Designing a minibinder for bacterial GDP-mannose pyrophosphatase

Target sequence: MPRKPQHPECLSRRLSYQGRKFGFEVATLRLPNGVEGELETIRHPGGAMAVPVAADGRFVLVRQYRFPMGEWLLEFPAGTVEAGEAPEGTIRRELEEETGFRAHHWDFLGDFPLTPGYSDEYIHAYLARELEPLDDPPAQDDDEDLETVLLTGEELMAAARAGEADAKTLGGYLLVRGRLG

Starting binder sequence: RRREFTYDGEWPNPRRRRYRDPDEGFEVSINISMDDGVVEISGNITDAAFRELARVAMELIEDESLSDEEFADALEAFVDSDEDLAGLFRYVRR

Folding the sequences together gives this model.
């Protein structure tokens, strides 16, 4: 008799650490074959990102130092969803803080998991157009030093092939490609 | 062995998080095992309240100088001071 695919059943979760942002847990699972296993997981509040497109068709990115990588990466602007905040509100605020631009037109592009092998983080991606440079932009976070970089699609892809762009940036570019005409 | 924070319940599907009101709660059942019993905290609580509760509880768990009574008293004080958590604390003695 054929069997339908089944997913593991979560029996319990043990919290190992709770930081300001991340919860590190060990889940005890009953696998479909009846065997118990453990899975290390990271609980994430969620993220939002913008794909900002300037009037000349260039994308607005930031260069950001990523301590876990020990490298400067080129990234679309993004932020962690804060308590009491919807993803759209998060990214409207983060775009101004990180790039000094306000966008007057926003479209939802989609959402996607980032590292589903160990985290429940989803990124909610938005197309941002009709960018206005702010005269007095909000301050960046105290420990951030972000450089705004404008790139064509070709320059972005070249940086990606060189390993200089992160995965969510590639995802955002993929989702927006063909939508800009 | 020290106190352990365990819980059960299913956090919402990640897709559902995209559309959820951040003030909407989830049903969760939290258990913190101790030598003298179990602290139970169960109900409908928001993600933000859960994260703050978890952070406070883990700090208390890591404080090896606390007796079970001192641990429970400190955690109860926090839980009852939080508008989303008040009244959910229960200590079940062994």
């Amino acid at each position: 008799m054929p069997r339908k695919p089944q997913h593991p059943e979560c029996l319990s979760r043990r919290l190992s650490y709770q930081g300001r942002k991340f919860g590190f847990e060990v889940a005890t699972l009953r696998l479909p074959n009846g065997v118990e296993g453990e899975l290390e997981t990271i609980r994430h509040p969620g993220g939002a990102m913008a794909v900002p497109v300037a009037a000349d068709g260039r994308f607005v990115l930031v260069r950001q130092y990523r301590f876990p990588m020990g490298e400067w990466l080129l990234e679309f602007p993004a932020g962690t969803v804060e308590a009491g905040e919807a993803p759209e509100g998060t990214i409207r605020r983060e775009l101004e803080e990180e790039t000094g631009f306000r966008a007057h037109h926003w479209d939802f592009l989609g959402d996607f998991p980032l590292t589903p092998g160990y985290s429940d983080e989803y990124i909610h991606a938005y197309l941002a157009r009709e960018l206005e440079p702010l005269d007095d932009p909000p301050a960046q976070d105290d420990d951030e030093d972000l450089e705004t970089v404008l790139l064509t699609g070709e320059e972005l892809m070249a940086a990606a092939r060189a390993g200089e762009a992160d995965a969510k940036t590639l995802g955002g570019y993929l989702l927006v490609r063909g939508r800009l005409g | 062995r020290r106190r352990e924070f365990t819980y059960d319940g299913e956090w919402p599907n990640p897709r559902r998080r995209r559309y959820r009101d951040p003030d909407e709660g989830f049903e969760v059942s939290i258990n913190i095992s101790m030598d003298d019993g179990v602290v139970e905290i169960s109900g409908n609580i928001t993600d933000a309240a859960f994260r703050e509760l978890a952070r406070v509880a883990m700090e208390l768990i890591e404080d090896e100088s606390l007796s079970d009574e001192e641990f429970a008293d400190a955690l109860e004080a926090f839980v009852d001071s939080d508008e989303d958590l008040a009244g959910l604390f229960r200590y079940v003695r062994r």

All structures and binding outcomes described here are computed rather than measured.

1. Does the binder substitution Tyr7→Asp leave the target bound more firmly than the starting design does? Prediction: No, far less firmly. Tyr7, in the binder's first strand, forms a backbone hydrogen bond with target Arg13, rests against Arg13 and Glu25, and hydrogen-bonds to Glu25. The mutant has no reliable docked arrangement. Aspartate probably covers too little surface and may repel Glu25. The starting design remains the running best.

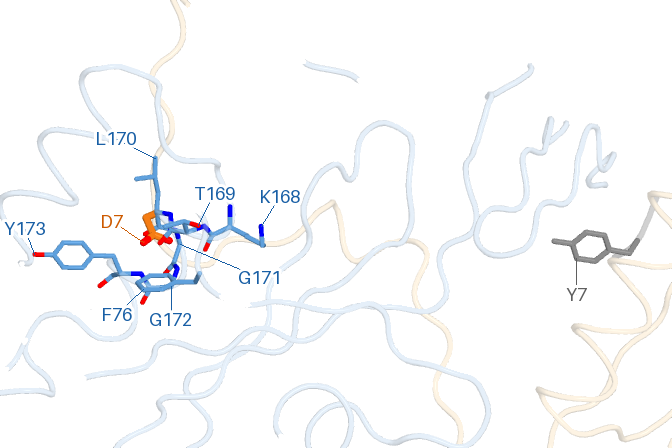
Tyr7→Asp laid onto the earlier pose, with the old side chain gray, the new one orange, and target Phe76 and Lys168 through Tyr173 blue. Each close-up shows one of several predicted models, with close polar atoms joined by dashes; the discussion ignores those that don't recur across predictions.

2. Good or bad for binding: Glu10→Arg, Tyr19→Val and Met58→Phe together in the binder? Prediction: Bad. In the second helix, Phe58 extends methionine's contact with target Leu15 to Ser16, Tyr17 and Gln18. However, loop position 10 and first-helix position 19 lose faint contacts with target Arg13 and Phe108, respectively, and binder Pro22 leaves target Gly84. No single substitution can be blamed, and none is kept.

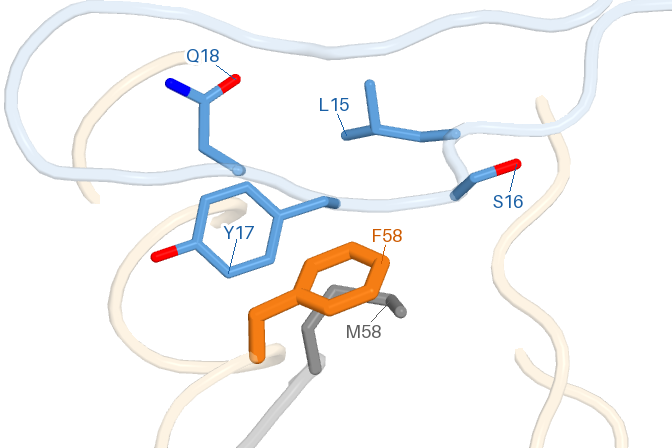
Met58→Phe with target Leu15, Ser16, Tyr17 and Gln18.

3. Is binding impaired by the binder substitutions Glu4→Asp, Pro22→Ala and Arg51→Glu? Prediction: No, it is roughly preserved. The smaller Asp4 and Ala22 only graze their respective target partners, Arg14 and Gly84. In the second helix, Arg51 meets target Pro45 and hydrogen-bonds to the Lys21 backbone, whereas Glu51 hydrogen-bonds to target Gln18 and forms a salt bridge with Arg43. Gains and losses may cancel, and the running best is unchanged.

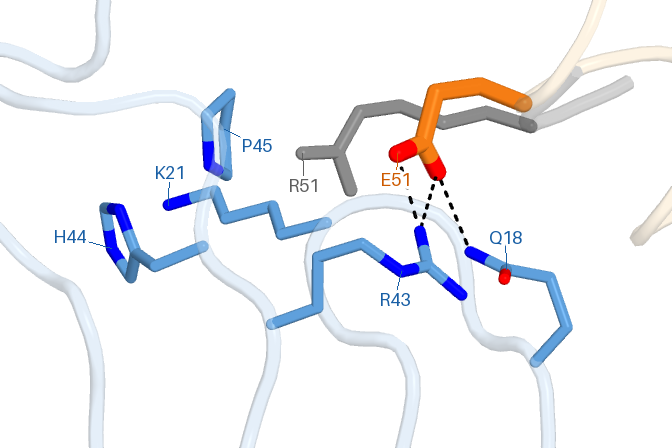
Arg51→Glu with target Gln18, Lys21, Arg43, His44 and Pro45.

4. Does the binder mutant with Phe5→Gly, Tyr7→Arg and Met58→Trp outperform the running best at binding? Prediction: No, it underperforms badly. Phe5 pairs its backbone with target Leu15 and, like Met58, rests against that residue, while Tyr7 holds target Arg13 and Glu25. The mutant yields no trustworthy pose and is dropped. Stripping both rings from the first strand is a plausible cause, though the bulky tryptophan could also contribute.

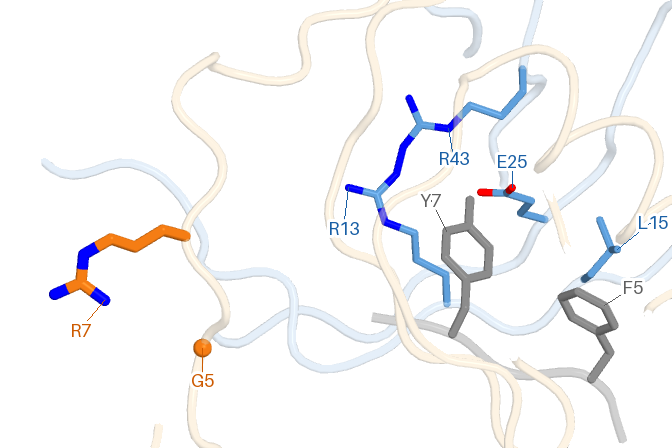
Tyr7→Arg and Phe5→Gly laid onto the earlier pose, with target Arg13, Leu15, Glu25 and Arg43.

5. Is the target held more firmly when the binder carries Tyr19→Asp? Prediction: Yes, more firmly. Tyr19 only brushes target Phe108, and Asp19 has no lasting target contact, so the contacts do not explain the gain. A negative charge might suit this arginine-rich stretch of the binder's first helix. This mutant becomes the running best.

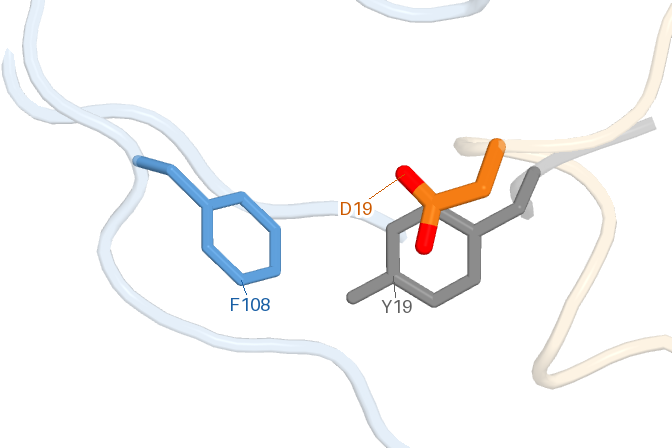
Tyr19→Asp with target Phe108.

6. Good or bad for binding: Ala54→Thr in the binder's second helix? Prediction: Very bad. Ala54 sits against target Gln18. Threonine keeps that contact, adds a hydrogen bond to it and reaches target Leu15. Yet two hydrogen bonds to the target backbone in the running best disappear, from binder Arg1 to Ser16 and from binder Arg51 to His44. The larger, branched side chain may nudge the binder out of place. Alanine stays.

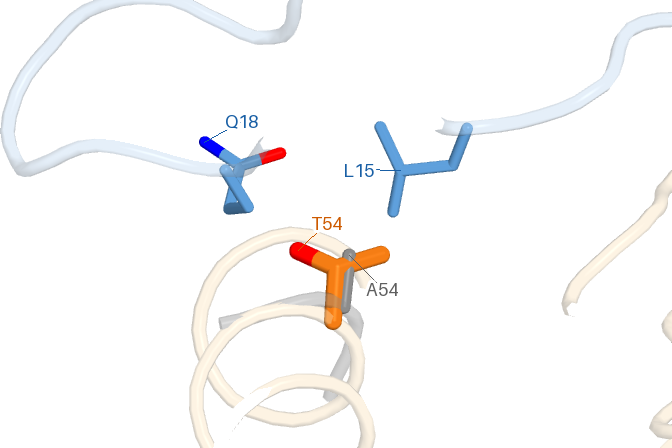
Ala54→Thr with target Leu15 and Gln18.

7. Is binding impaired by Ala54→Asp in the binder? Prediction: Yes, severely. Where alanine fits against target Gln18, aspartate leaves the model without a dependable pose. Taken with threonine, this suggests little room for larger side chains, and burying a charge could add to the cost. The substitution is discarded.

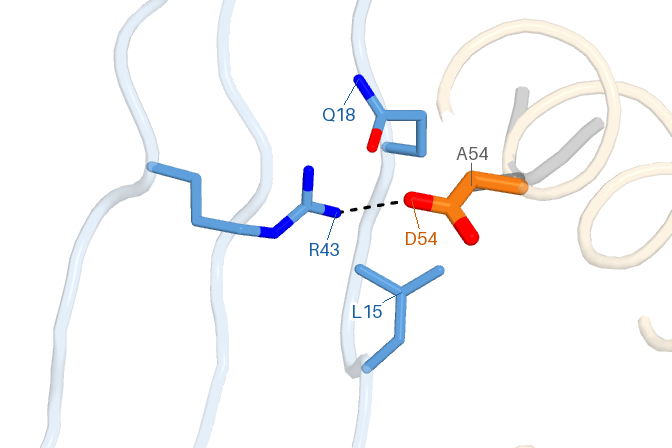
Ala54→Asp with target Leu15, Gln18 and Arg43.

8. Does a binder with Glu4→Gln, Phe5→Val and Trp11→Asn outperform the running best at binding? Prediction: No, it falls far short. Gln4 makes fuller contact with target Arg14, and Val5 retains both the backbone pairing and the packing with target Leu15. In the binder's loop, Trp11 lies against target Arg43, but Asn11 only skims Arg13, Arg43 and Asp120. Binder Asp47 gains a salt bridge to Arg43 and binder Phe50 settles against it, while binder Arg51 loses target His44 and Pro45. Removing two aromatic surfaces may outweigh the gains, but the effects cannot be separated. None is kept.

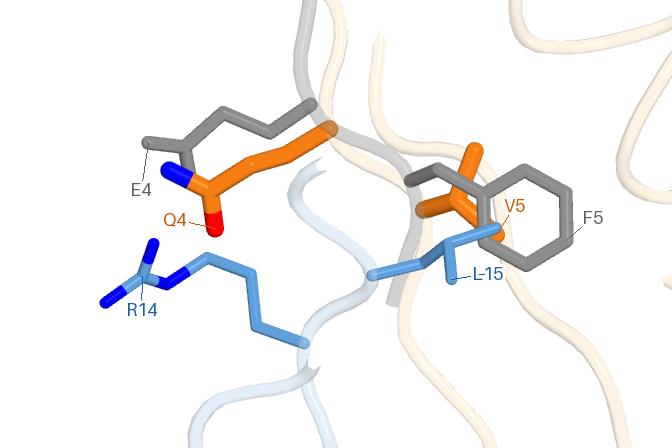
Phe5→Val and Glu4→Gln with target Arg14 and Leu15.

9. Does Phe5→His in the binder give a firmer hold on the target than the running best has? Prediction: No, a much weaker one. Phe5 provides backbone pairing and a nonpolar face for target Leu15, but with histidine no convincing complex emerges. A polar ring probably suits leucine poorly, and a preference for a large hydrophobic residue also fits the glycine and valine mutants. Phenylalanine stays.

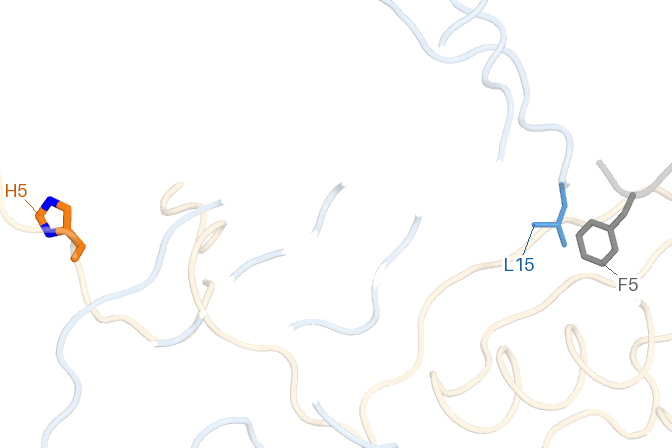
Phe5→His laid onto the earlier pose, with target Leu15.

10. Good or bad for binding: Asp47→Glu in the binder's second helix? Prediction: Good. Neither side chain touches the target consistently, but other contacts shift. Binder Arg17 gains target Val81, binder Pro22 gains target Glu85, and binder Arg51 gains target Gln18 while losing its hydrogen bond to the His44 backbone. The benefit appears indirect, perhaps because glutamate favors a helix more than aspartate does. Glu47 joins Asp19 in the running best.

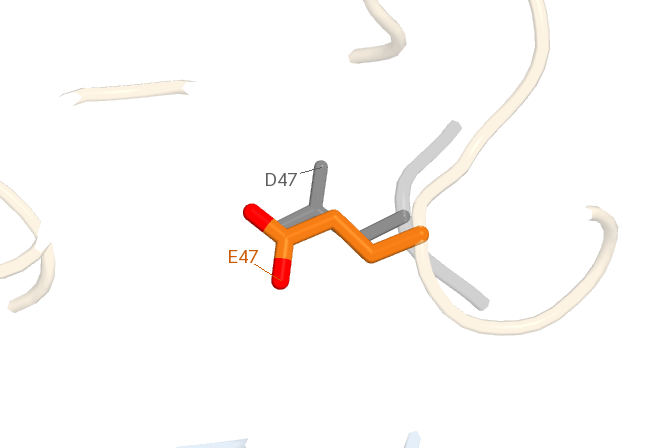
Asp47→Glu, with no target residue near enough to be drawn.

11. Is binding impaired by Thr6→Val in the binder's first strand? Prediction: No, it is essentially preserved. Both side chains are branched, suit a strand and lean against target Arg14, so threonine's hydroxyl seems dispensable. Binder Pro22 loses target Glu85 at little apparent cost. The running best keeps threonine.

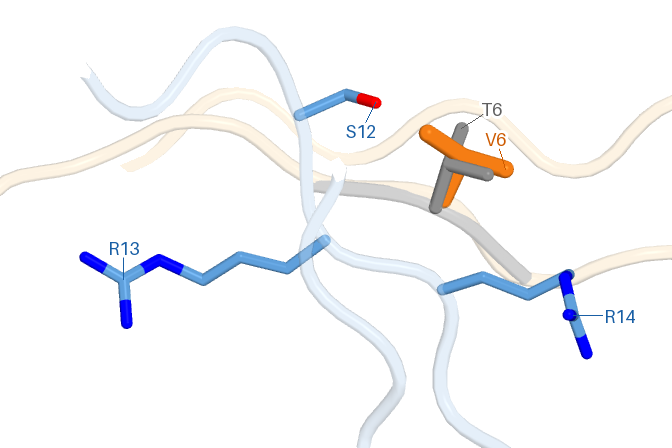
Thr6→Val with target Ser12, Arg13 and Arg14.

12. Does the binder's Arg55→Pro mutant outperform the running best at binding? Prediction: No, it underperforms. Arg55 lightly touches target Gln18 and Gly19, and proline sits more snugly against Gln18. However, binder Pro22, Arg51 and Met58 lose target Glu85, Gln18 and Ser16, respectively. Proline lacks a backbone hydrogen-bond donor and probably distorts the second helix. Arginine stays.

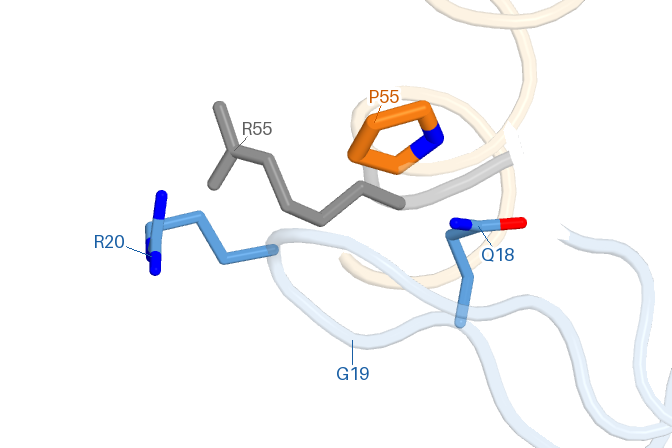
Arg55→Pro with target Gln18, Gly19 and Arg20.

13. Is the target bound more firmly when the binder carries Arg1→Ser, Arg17→Ala and Arg51→Gln? Prediction: No, less firmly. Ser1 gives up the hydrogen bond to the target's Ser16 backbone. In the first helix, Arg17 hydrogen-bonds to the target's Pro45 backbone and lies against Val81 and Pro87, whereas alanine merely grazes Pro87 and His124. Gln51 reduces the packing with target Gln18 and Pro45 to glancing contacts. Binder Gly9 also loses its backbone hydrogen bond to target Arg13, and binder Pro22 leaves target Glu85. Arginine's reach probably matters, though at which position is unresolved. All three arginines stay.

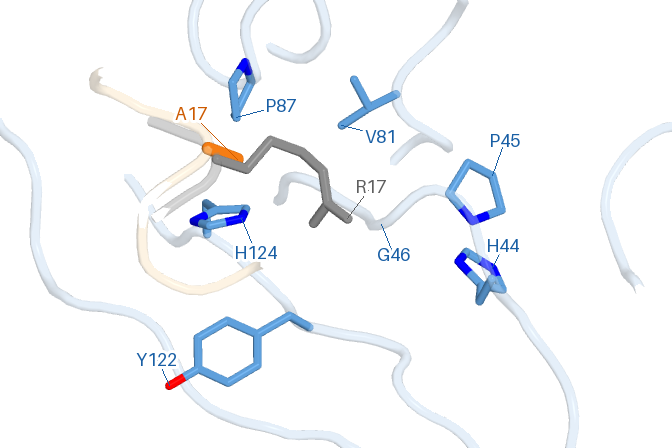
Arg17→Ala with target His44, Pro45, Gly46, Val81, Pro87, Tyr122 and His124.

14. Good or bad for binding: Tyr7→Phe in the binder? Prediction: Bad. Phenylalanine keeps the backbone pairing with target Arg13 and the ring contacts with Arg13 and Glu25, but has no hydroxyl to hydrogen-bond to Glu25. Binder Gly9 and Arg51 also let go of target Arg13 and Gln18, respectively. The loss is milder than with aspartate, suggesting that ring and hydroxyl both contribute. Tyrosine stays.

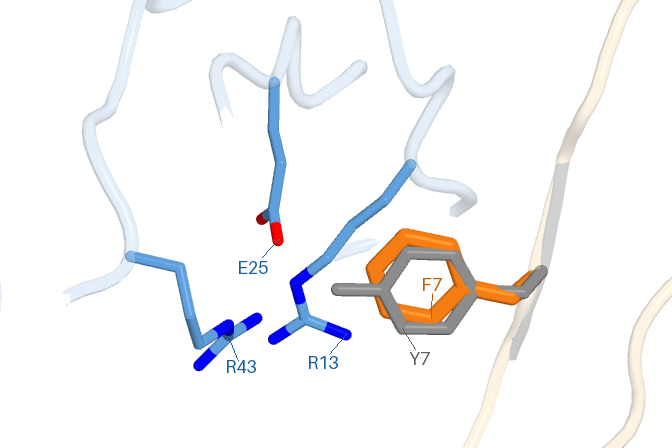
Tyr7→Phe with target Arg13, Glu25 and Arg43.

15. Is binding impaired by combining Thr6→Val, Ala54→Gly and Val79→Leu in the binder? Prediction: Not at all; it is enhanced. Val6 rests against target Arg14 as threonine does. Gly54 replaces alanine's packing against target Gln18 with light contact to Leu15 and Gln18. Position 79, in the third helix, has no stable target contact either way. Val6 alone makes little difference, so glycine may relieve crowding or leucine may steady the fold, but neither is tested separately. All three are kept.

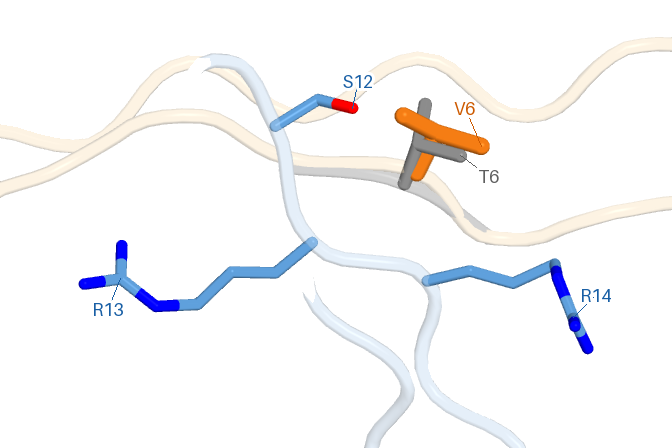
Thr6→Val with target Ser12, Arg13 and Arg14.

This last mutant is the best overall, carrying Thr6→Val, Tyr19→Asp, Asp47→Glu, Ala54→Gly and Val79→Leu. It is predicted to bind far better than the starting design, and its interface is modelled with confidence.

Final binder sequence: RRREFVYDGEWPNPRRRRDRDPDEGFEVSINISMDDGVVEISGNITEAAFRELGRVAMELIEDESLSDEEFADALEAFLDSDEDLAGLFRYVRR

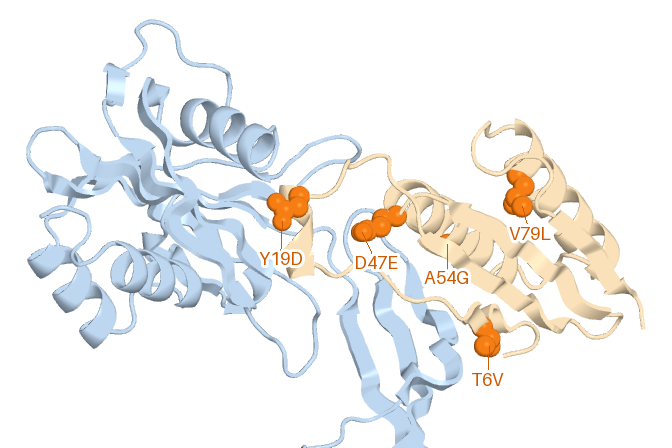
The final complex, with the target pale blue, the binder pale orange and side chains that differ from the start as orange spheres.

The predictions favor a binder strand paired with target Arg13 and Leu15. Binder position 5 wants a large hydrophobic side chain, here phenylalanine, against Leu15. Position 7 wants tyrosine, with its ring against Arg13 and its hydroxyl bonding to Glu25. Position 6 accepts threonine or valine beside target Arg14.

The best model also places binder Trp11 against target Arg43, Arg17 near target Pro45, Val81 and Pro87, Arg51 against target Gln18 and Pro45, and Met58 against target Leu15 and Ser16. These are changed only in combinations, so their individual worth is uncertain. Binder Pro14, Arg15 and Arg18 cover target Tyr122, Phe108 and His124 but go untested.

The predictions also favor a very small residue at binder position 54, facing target Gln18, and Asp19 and Glu47 outside direct contact. They disfavor histidine at 5, aspartate or phenylalanine at 7, threonine or aspartate at 54, and proline at 55, even where a substitution adds local contacts.